# Designing a minibinder against urease subunit gamma 1

An exposed methionine sits midway along a helix of urease subunit gamma 1, the target. Nonpolar side chains surround it, with a lysine toward one end of the helix and a cluster of arginines toward the other.

Target sequence: MNLTPREKDKLLIAMAAMVARRRLERGVKLNHPEAIALVSDFVVEGARDGRTVAELMEAGAHVITREQVMDGVAEMIRDIQVEATFPDGTKLVTVHEPIR

Starting binder, a helical design of 93 residues: SALEAELQRDLKKFMRIHNSLSKKDKKILGVILEKVLENPGITEKQIIKEVKRDLADEFPGISDKKILKLFKTGKLYRKILVMNKQVEAKKHQ

A model of the two together, with the target as the first chain:
């Protein structure tokens, strides 16, 4: 069957993260949706790689620094909740204060 | 709708291609994605020149064939974004 709305949204987030990652690598400050996408995709990919929820909660807060986002973006994002599939099941990962 | 069905097929196709790429090819694709979004009319000659210029130090010797193959994937990426915008606009008409 076709993608559910949540599955479609996850794929679009993954696509947005591809461009956001390139922009981050070349030093362009990220906007709000780019920052969300990049942290969310980091968590999703980490879960597929077998990292634990605890590891991803911690590491997710170090993906992007305050200097790497446009002014105000860090304060707009208090937490990011990501539904991610681990080898042993689907779990919710919450990254608190993801941009420091 | 037919547009939504096409969008879902292209999304699955793009992700399948992307997930099959090496880390090196994913990086090359990332450069191409940004260029396609910034210049929708970019030509094959231009994309070859710009990719080789931008990645000369990191990946010297990228073949024209590899760049053009990834360029097709980059154009699919942009098509998906355009189609998704059209799908969302129809939902609000």
């Amino acid at each position: 069957m076709n993608l559910t709305p949540r599955e479609k949204d996850k794929l679009l987030i993954a696509m947005a993260a591809m461009v956001a990652r390139r922009r981050l690598e070349r030093g362009v400050k990220l906007n709000h949706p780019e920052a969300i996408a990049l942290v969310s995709d980091f968590v999703v990919e980490g879960a597929r790689d077998g990292r634990t929820v605890a590891e991803l909660m911690e590491a997710g807060a170090h993906v992007i620094t305050r200097e790497q986002v446009m002014d105000g973006v860090a304060e707009m994002i208090r937490d990011i909740q990501v539904e991610a599939t681990f080898p042993d099941g689907t779990k919710l990962v919450t990254v608190h204060e993801p941009i420091r | 709708s037919a547009l939504e069905a096409e969008l879902q097929r292209d999304l699955k196709k793009f992700m399948r291609i992307h997930n099959s790429l090496s880390k090196k090819d994913k990086k090359i694709l990332g450069v191409i994605l940004e260029k396609v979004l910034e210049n929708p009319g970019i030509t094959e000659k231009q994309i070859i020149k710009e990719v080789k210029r931008d990645l000369a130090d990191e990946f010297p010797g990228i073949s024209d064939k590899k760049i053009l193959k990834l360029f097709k994937t980059g154009k699919l990426y942009r098509k998906i974004l355009v189609m998704n915008k059209q799908v969302e606009a129809k939902k609000h008409q």

Nothing here is measured in an assay: the structures and all effects on binding are a model's predictions. Each candidate is built from and compared with the working design, the best so far, and its substitutions carry forward only where stated. Target residues are identified as such; all others belong to the binder.

## The target's lysine and nonpolar face

What does Asn84→His/Lys91→Thr do to the starting design?

Prediction: The candidate ranks far lower. On helix 4, Asn84 only grazes target Lys8 and Leu12, while Lys91 puts a like charge near that lysine. Although this charge is removed, the model finds no reliable binding arrangement, and neither substitution can be singled out.

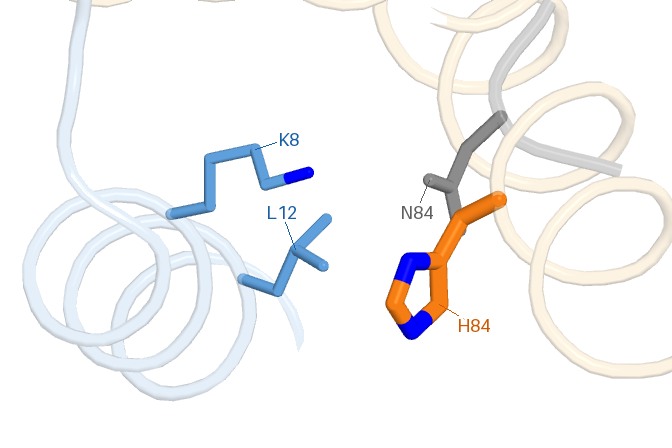
Asn84→His, with the old side chain in gray, the new one in orange, and target Lys8 and Leu12 in blue. Each close-up shows one of several predicted models, with close polar atoms joined by dashes; the discussion ignores those that don't recur across predictions.

How does Met15→Ala/His18→Tyr/Leu33→Met fare?

Prediction: This is expected to be a stronger binder, and it becomes the working design. Met33 on helix 2 keeps leucine's contacts with target Met18 and Val19 and adds target Met15. On helix 1, Ala15 gives up target Met18, while Tyr18 still rests against it. Flexible methionine may fit this nonpolar face better, but the gain belongs to the trio.

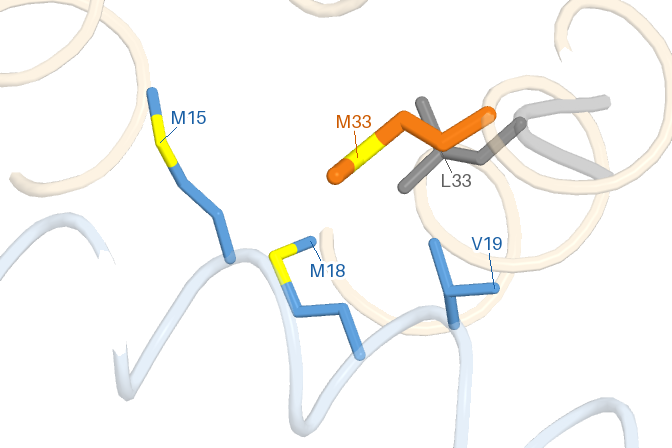
Leu33→Met beside target Met15, Met18 and Val19.

What follows from Gln8→His/Met33→Lys/Tyr77→Val?

Prediction: A large predicted loss, with no dependable model of the complex. Gln8 normally hydrogen-bonds to the backbone of target Leu3, while Met33 and Tyr77 both cover target Met15 and Val19. Adding charge and removing a ring could spoil that nonpolar packing, though the effects are not separated.

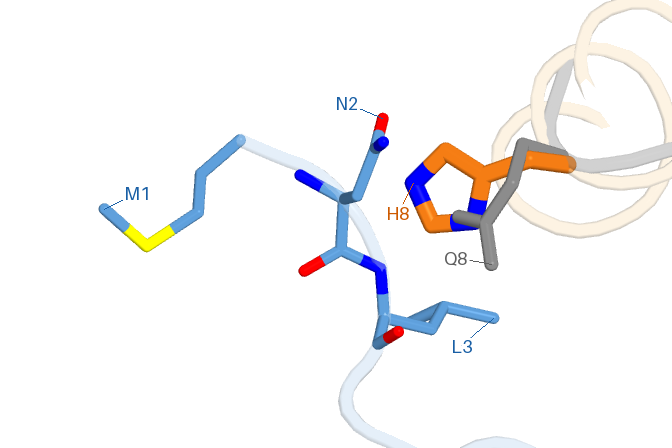
Gln8→His, overlaid on the earlier design's pose, near target Met1, Asn2 and Leu3.

## The target's N-terminus and arginine cluster

Does Leu11→Ile/Glu38→Asp alter predicted binding?

Prediction: It is sharply reduced. Leu11 on helix 1 nestles against target Leu3, Lys8 and Leu11, and the loop residue Glu38 forms a salt bridge with target Arg23. Both substitutions preserve chemical character and change only shape or reach, yet the binder can no longer be placed with confidence.

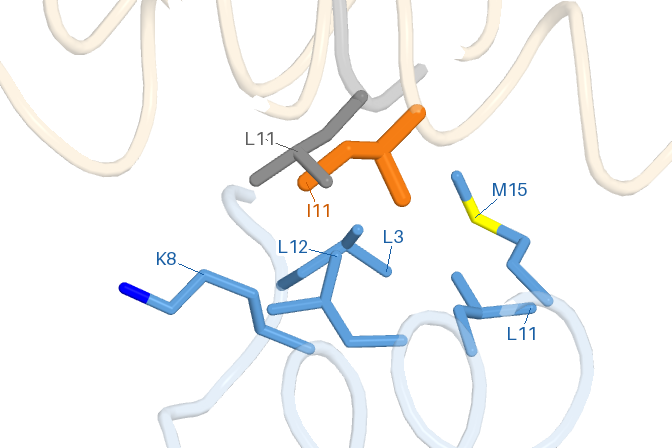
Leu11→Ile among target Leu3, Lys8, Leu11, Leu12 and Met15.

What happens with Lys12→Ala?

Prediction: The substitution is expected to reduce affinity. From helix 1, Lys12 hydrogen-bonds to target Asn2 and the backbone of target Met1. Alanine still touches that methionine but makes neither bond, suggesting that the target's N-terminal loop rewards a long hydrogen-bond donor.

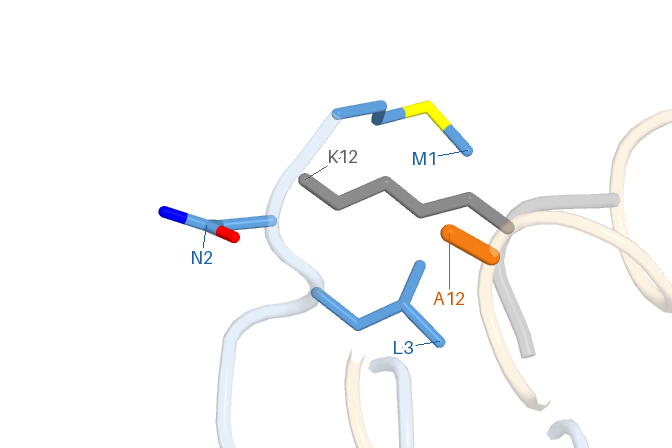
Lys12→Ala next to target Met1, Asn2 and Leu3.

Where does Glu34→Gln leave the design?

Prediction: It ranks far lower. Glu34 on helix 2 lies against target Val19 and forms salt bridges with target Arg22, Arg23 and Arg26. Glutamine is similar in size but neutral, and yields no convincing complex, so the negative charge probably matters here.

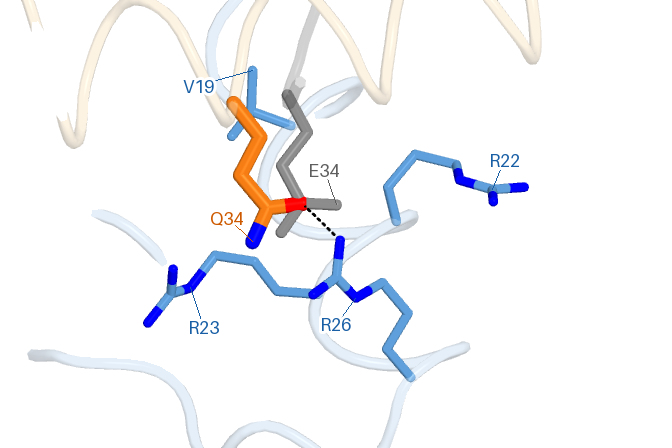
Glu34→Gln with target Val19, Arg22, Arg23 and Arg26.

What is the effect of Lys26→Glu/Glu38→Asp?

Prediction: Predicted binding is improved, and both substitutions carry forward. Asp38 pairs with target Arg26 as well as target Arg23. Position 26 on helix 2 stays peripheral, with glutamate brushing target Met18 and Arg21, although its reversed charge may suit this basic region. Since Asp38 is tolerated here, Ile11 looks the likelier cause of the earlier loss.

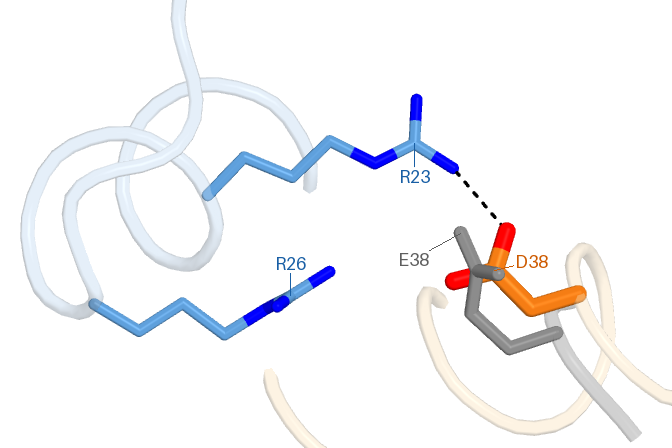
Glu38→Asp near target Arg23 and Arg26.

## Around the target's central methionines

How does the design respond to Ile80→Tyr?

Prediction: It is expected to be a much weaker binder. Ile80 on helix 4 contacts target Met15, whereas tyrosine meets target Leu12. Elsewhere, Gln8 loses its backbone hydrogen bond and Lys12 switches bonding partners. The bulky ring may shift how the whole binder sits.

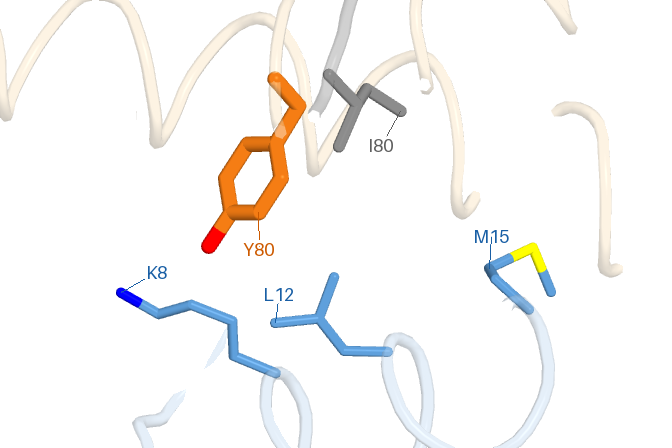
Ile80→Tyr beside target Lys8, Leu12 and Met15.

What comes of Met33→Tyr?

Prediction: A large predicted loss. Tyrosine retains target Met15 and Val19 but loses target Met18, and helix 1 rearranges its contacts around target Leu11. A rigid ring seems less able than a flexible nonpolar chain to follow this surface.

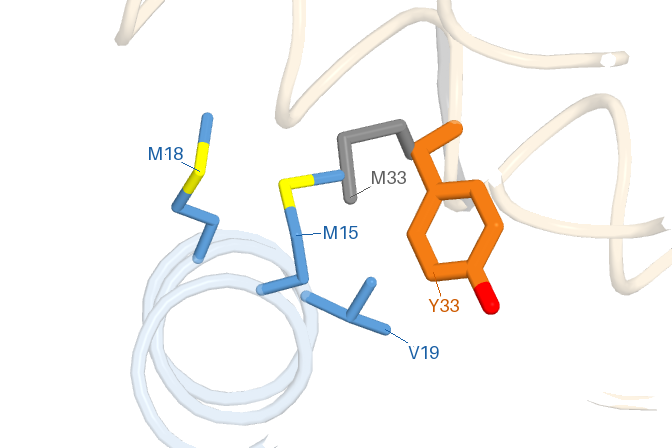
Met33→Tyr with target Met15, Met18 and Val19.

How does Phe14→Leu compare?

Prediction: This substitution is expected to enhance affinity and joins the working design. On helix 1, leucine keeps phenylalanine's contact with target Met15 and adds target Leu11. Tyr18 now reaches both, and Glu26 settles against target Met18, although the binder's Leu11 and Ala15 lose some packing. The smaller side chain may let its neighbors sit closer.

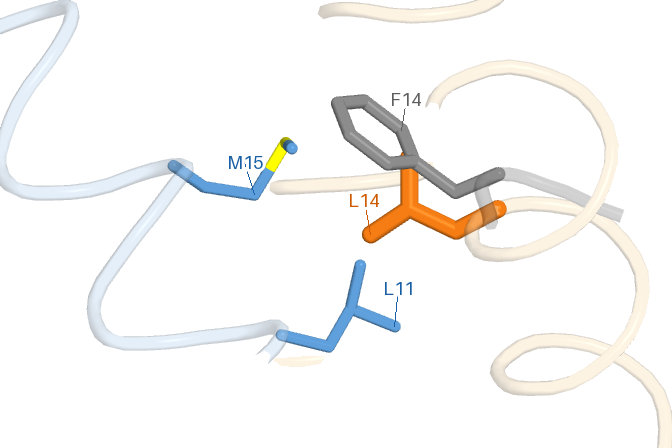
Phe14→Leu next to target Leu11 and Met15.

What does Gln8→Asp/Tyr77→Met do?

Prediction: Predicted binding is greatly reduced. Asp8 scarcely reaches target Asn2 and loses the hydrogen bond to the backbone of target Leu3. On helix 4, Met77 keeps target Met15 but trades target Leu12 for target Met18, while Met33 loses both methionines. Either the polar edge or the disturbed center could be responsible.

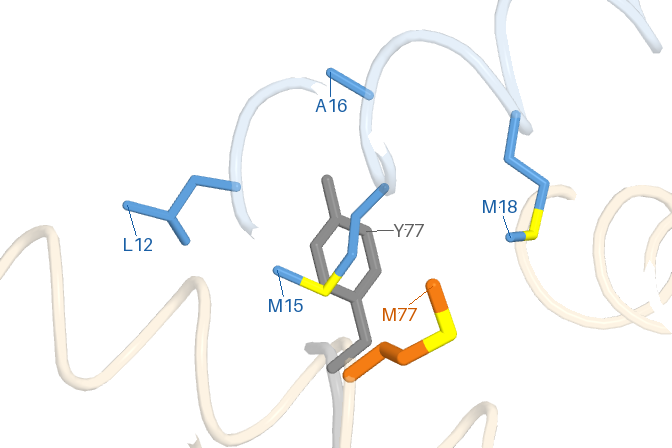
Tyr77→Met among target Leu12, Met15, Ala16 and Met18.

Where does Leu11→Gln/Gly30→Tyr/Met33→Tyr rank?

Prediction: Far lower, with no trustworthy placement on the target. In the working design, Leu11 leans on target Lys8, and Gly30 on helix 2 skims target Met18, Val19 and Arg22. A ring replacing glycine might crowd that spot, but Tyr33 alone already brings a large predicted loss, so the other two effects are unknown.

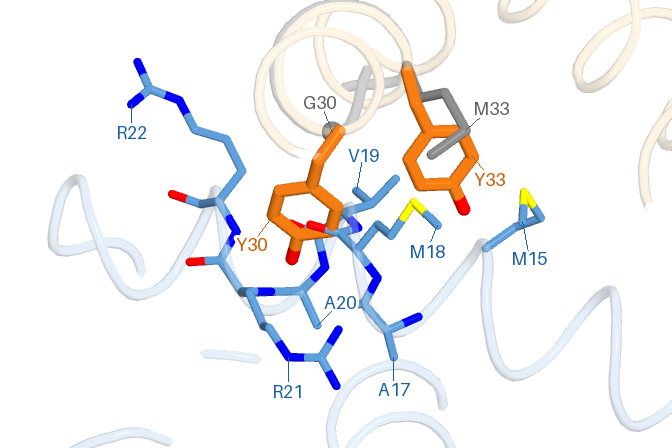
Met33→Tyr and Gly30→Tyr, overlaid on the earlier design's pose, near target Met15, Met18, Val19 and Arg22.

## The nonpolar face and its charged flanks

What results from Ala15→Leu/Glu34→Tyr?

Prediction: The candidate is expected to be a weaker binder. Leu15 packs against target Leu3 and Leu11, which alanine hardly reaches. Tyr34 still lies along target Arg22, Arg23 and Arg26 but cannot form salt bridges, which probably outweighs the added packing. The contacts do not establish why this loss is milder than with Gln34.

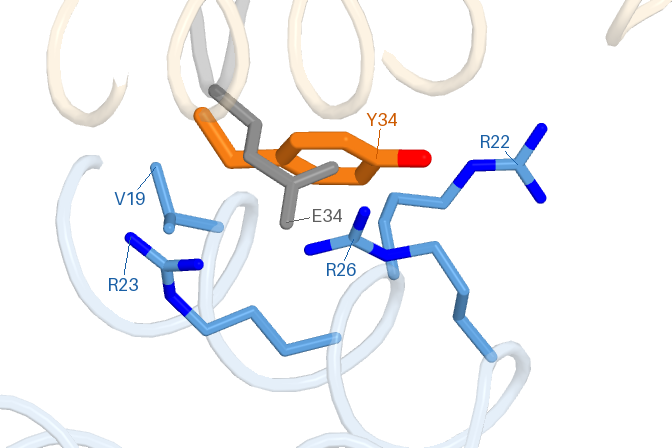
Glu34→Tyr beside target Val19, Arg22, Arg23 and Arg26.

How does Tyr18→Phe/Tyr77→Trp/Ile80→Leu fare?

Prediction: It ranks much lower. Phe18 retains all of tyrosine's packing partners. Trp77 keeps target Met15 but moves from target Leu12 to target Val19, which Leu37 no longer touches, and position 80 loses its faint contact with target Leu12. Crowding by tryptophan is plausible but not isolated.

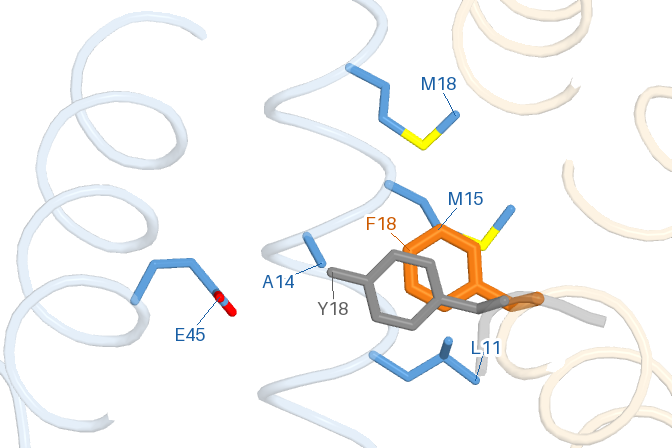
Tyr18→Phe with target Leu11, Ala14, Met15, Met18 and Glu45.

What is the effect of Glu88→Arg?

Prediction: Predicted binding is essentially unchanged, and the working design keeps Glu88. This helix 4 glutamate forms a salt bridge with target Lys8, whereas arginine finds no lasting partner. The bridge appears to contribute little, perhaps because water competes for charges at the rim.

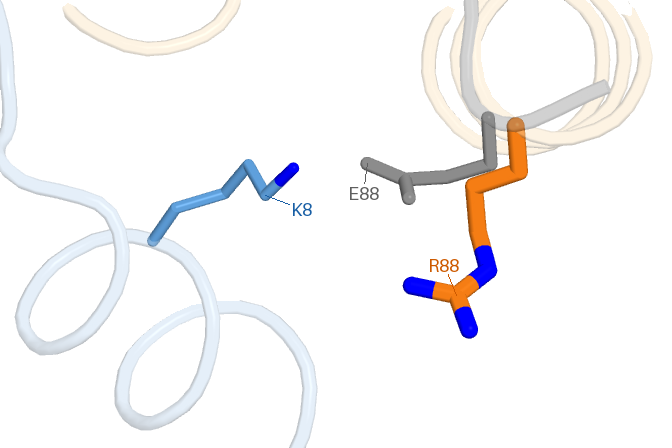
Glu88→Arg near target Lys8.

What happens with Tyr18→Leu/Glu26→Ile?

Prediction: The pair is expected to reduce affinity. Tyr18 spans target Leu11, Ala14, Met15 and Met18, but leucine reaches only target Met15. Position 26 touches target Met18 either way. Lost ring coverage is the likelier explanation, though removing the negative charge may also count.

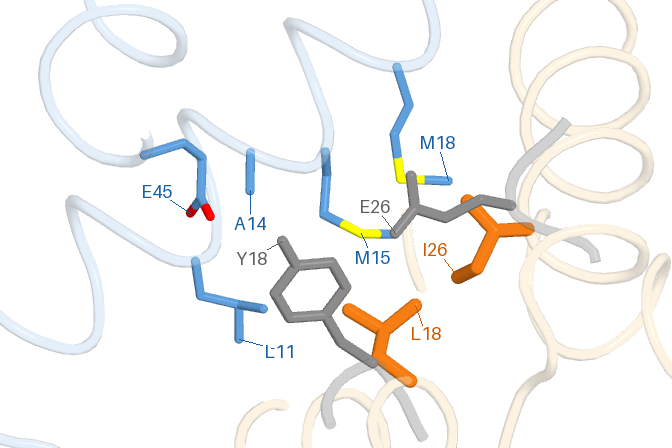
Tyr18→Leu and Glu26→Ile with target Leu11, Ala14, Met15 and Met18.

How does Gly30→Asp/Leu37→Phe/Asn84→Ile compare?

Prediction: A large predicted loss, leaving the bound arrangement uncertain. In the working design, Gly30 lies near the target helix, Leu37 on helix 2 contacts target Val19, and Asn84 hydrogen-bonds to target Lys8. Extra bulk on helix 2 or the missing polar group on helix 4 could each contribute.

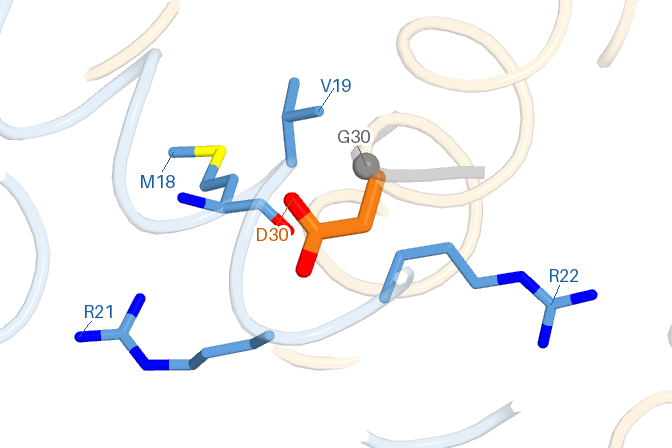
Gly30→Asp, overlaid on the earlier design's pose, near target Met18, Val19, Arg21 and Arg22.

What follows from Leu37→Asp/Asp54→Gln/Asn84→Ala?

Prediction: This is expected to be a far weaker binder. Asp37 exchanges packing against target Val19 for a salt bridge with target Arg23, but approaches the like charge of the target's own Glu34. Position 54 on helix 3 and the binder's Glu34 both lose salt bridges to target Arg22, and Ala84 loses the bond to target Lys8. The new ion pair apparently cannot offset these combined losses.

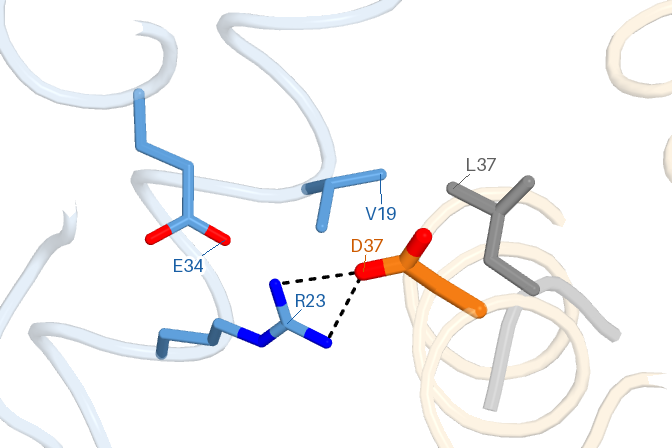
Leu37→Asp beside target Val19 and Arg23.

## The whole interface

The best design overall is the candidate that introduces Phe14→Leu. It carries Phe14→Leu/Met15→Ala/His18→Tyr/Lys26→Glu/Leu33→Met/Glu38→Asp, ranks far higher than the start, and has a confidently predicted interface.

Final sequence: SALEAELQRDLKKLARIYNSLSKKDEKILGVIMEKVLDNPGITEKQIIKEVKRDLADEFPGISDKKILKLFKTGKLYRKILVMNKQVEAKKHQ

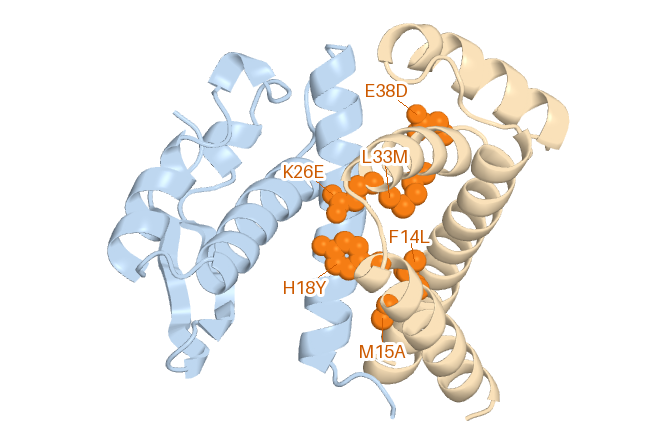
The final complex, with the target in pale blue, the binder in pale orange, and side chains that differ from the start as orange spheres.

At the center, the predictions favor closely fitted nonpolar cover for target Leu11, Leu12, Met15, Met18 and Val19. That means leucine rather than phenylalanine at binder position 14 and flexible methionine rather than tyrosine at 33. Evidence from combined substitutions also supports a broad aromatic ring at 18, tyrosine at 77 and leucines at 11 and 37.

At the flanks, they favor polar partners. Position 34 needs a negative charge facing the target's arginines, with Asp38 and Asp54 supplying further salt bridges. Long hydrogen-bonding side chains, Lys12 and probably Gln8, suit the target's N-terminal loop. Asn84 bonds to target Lys8, while the salt bridge from Glu88 appears dispensable.

The predictions argue against neutralizing position 34, shortening Lys12 to alanine, or placing tyrosine at 33 or 80. Less directly, they discourage charges at 33 and 37 and added bulk at 30.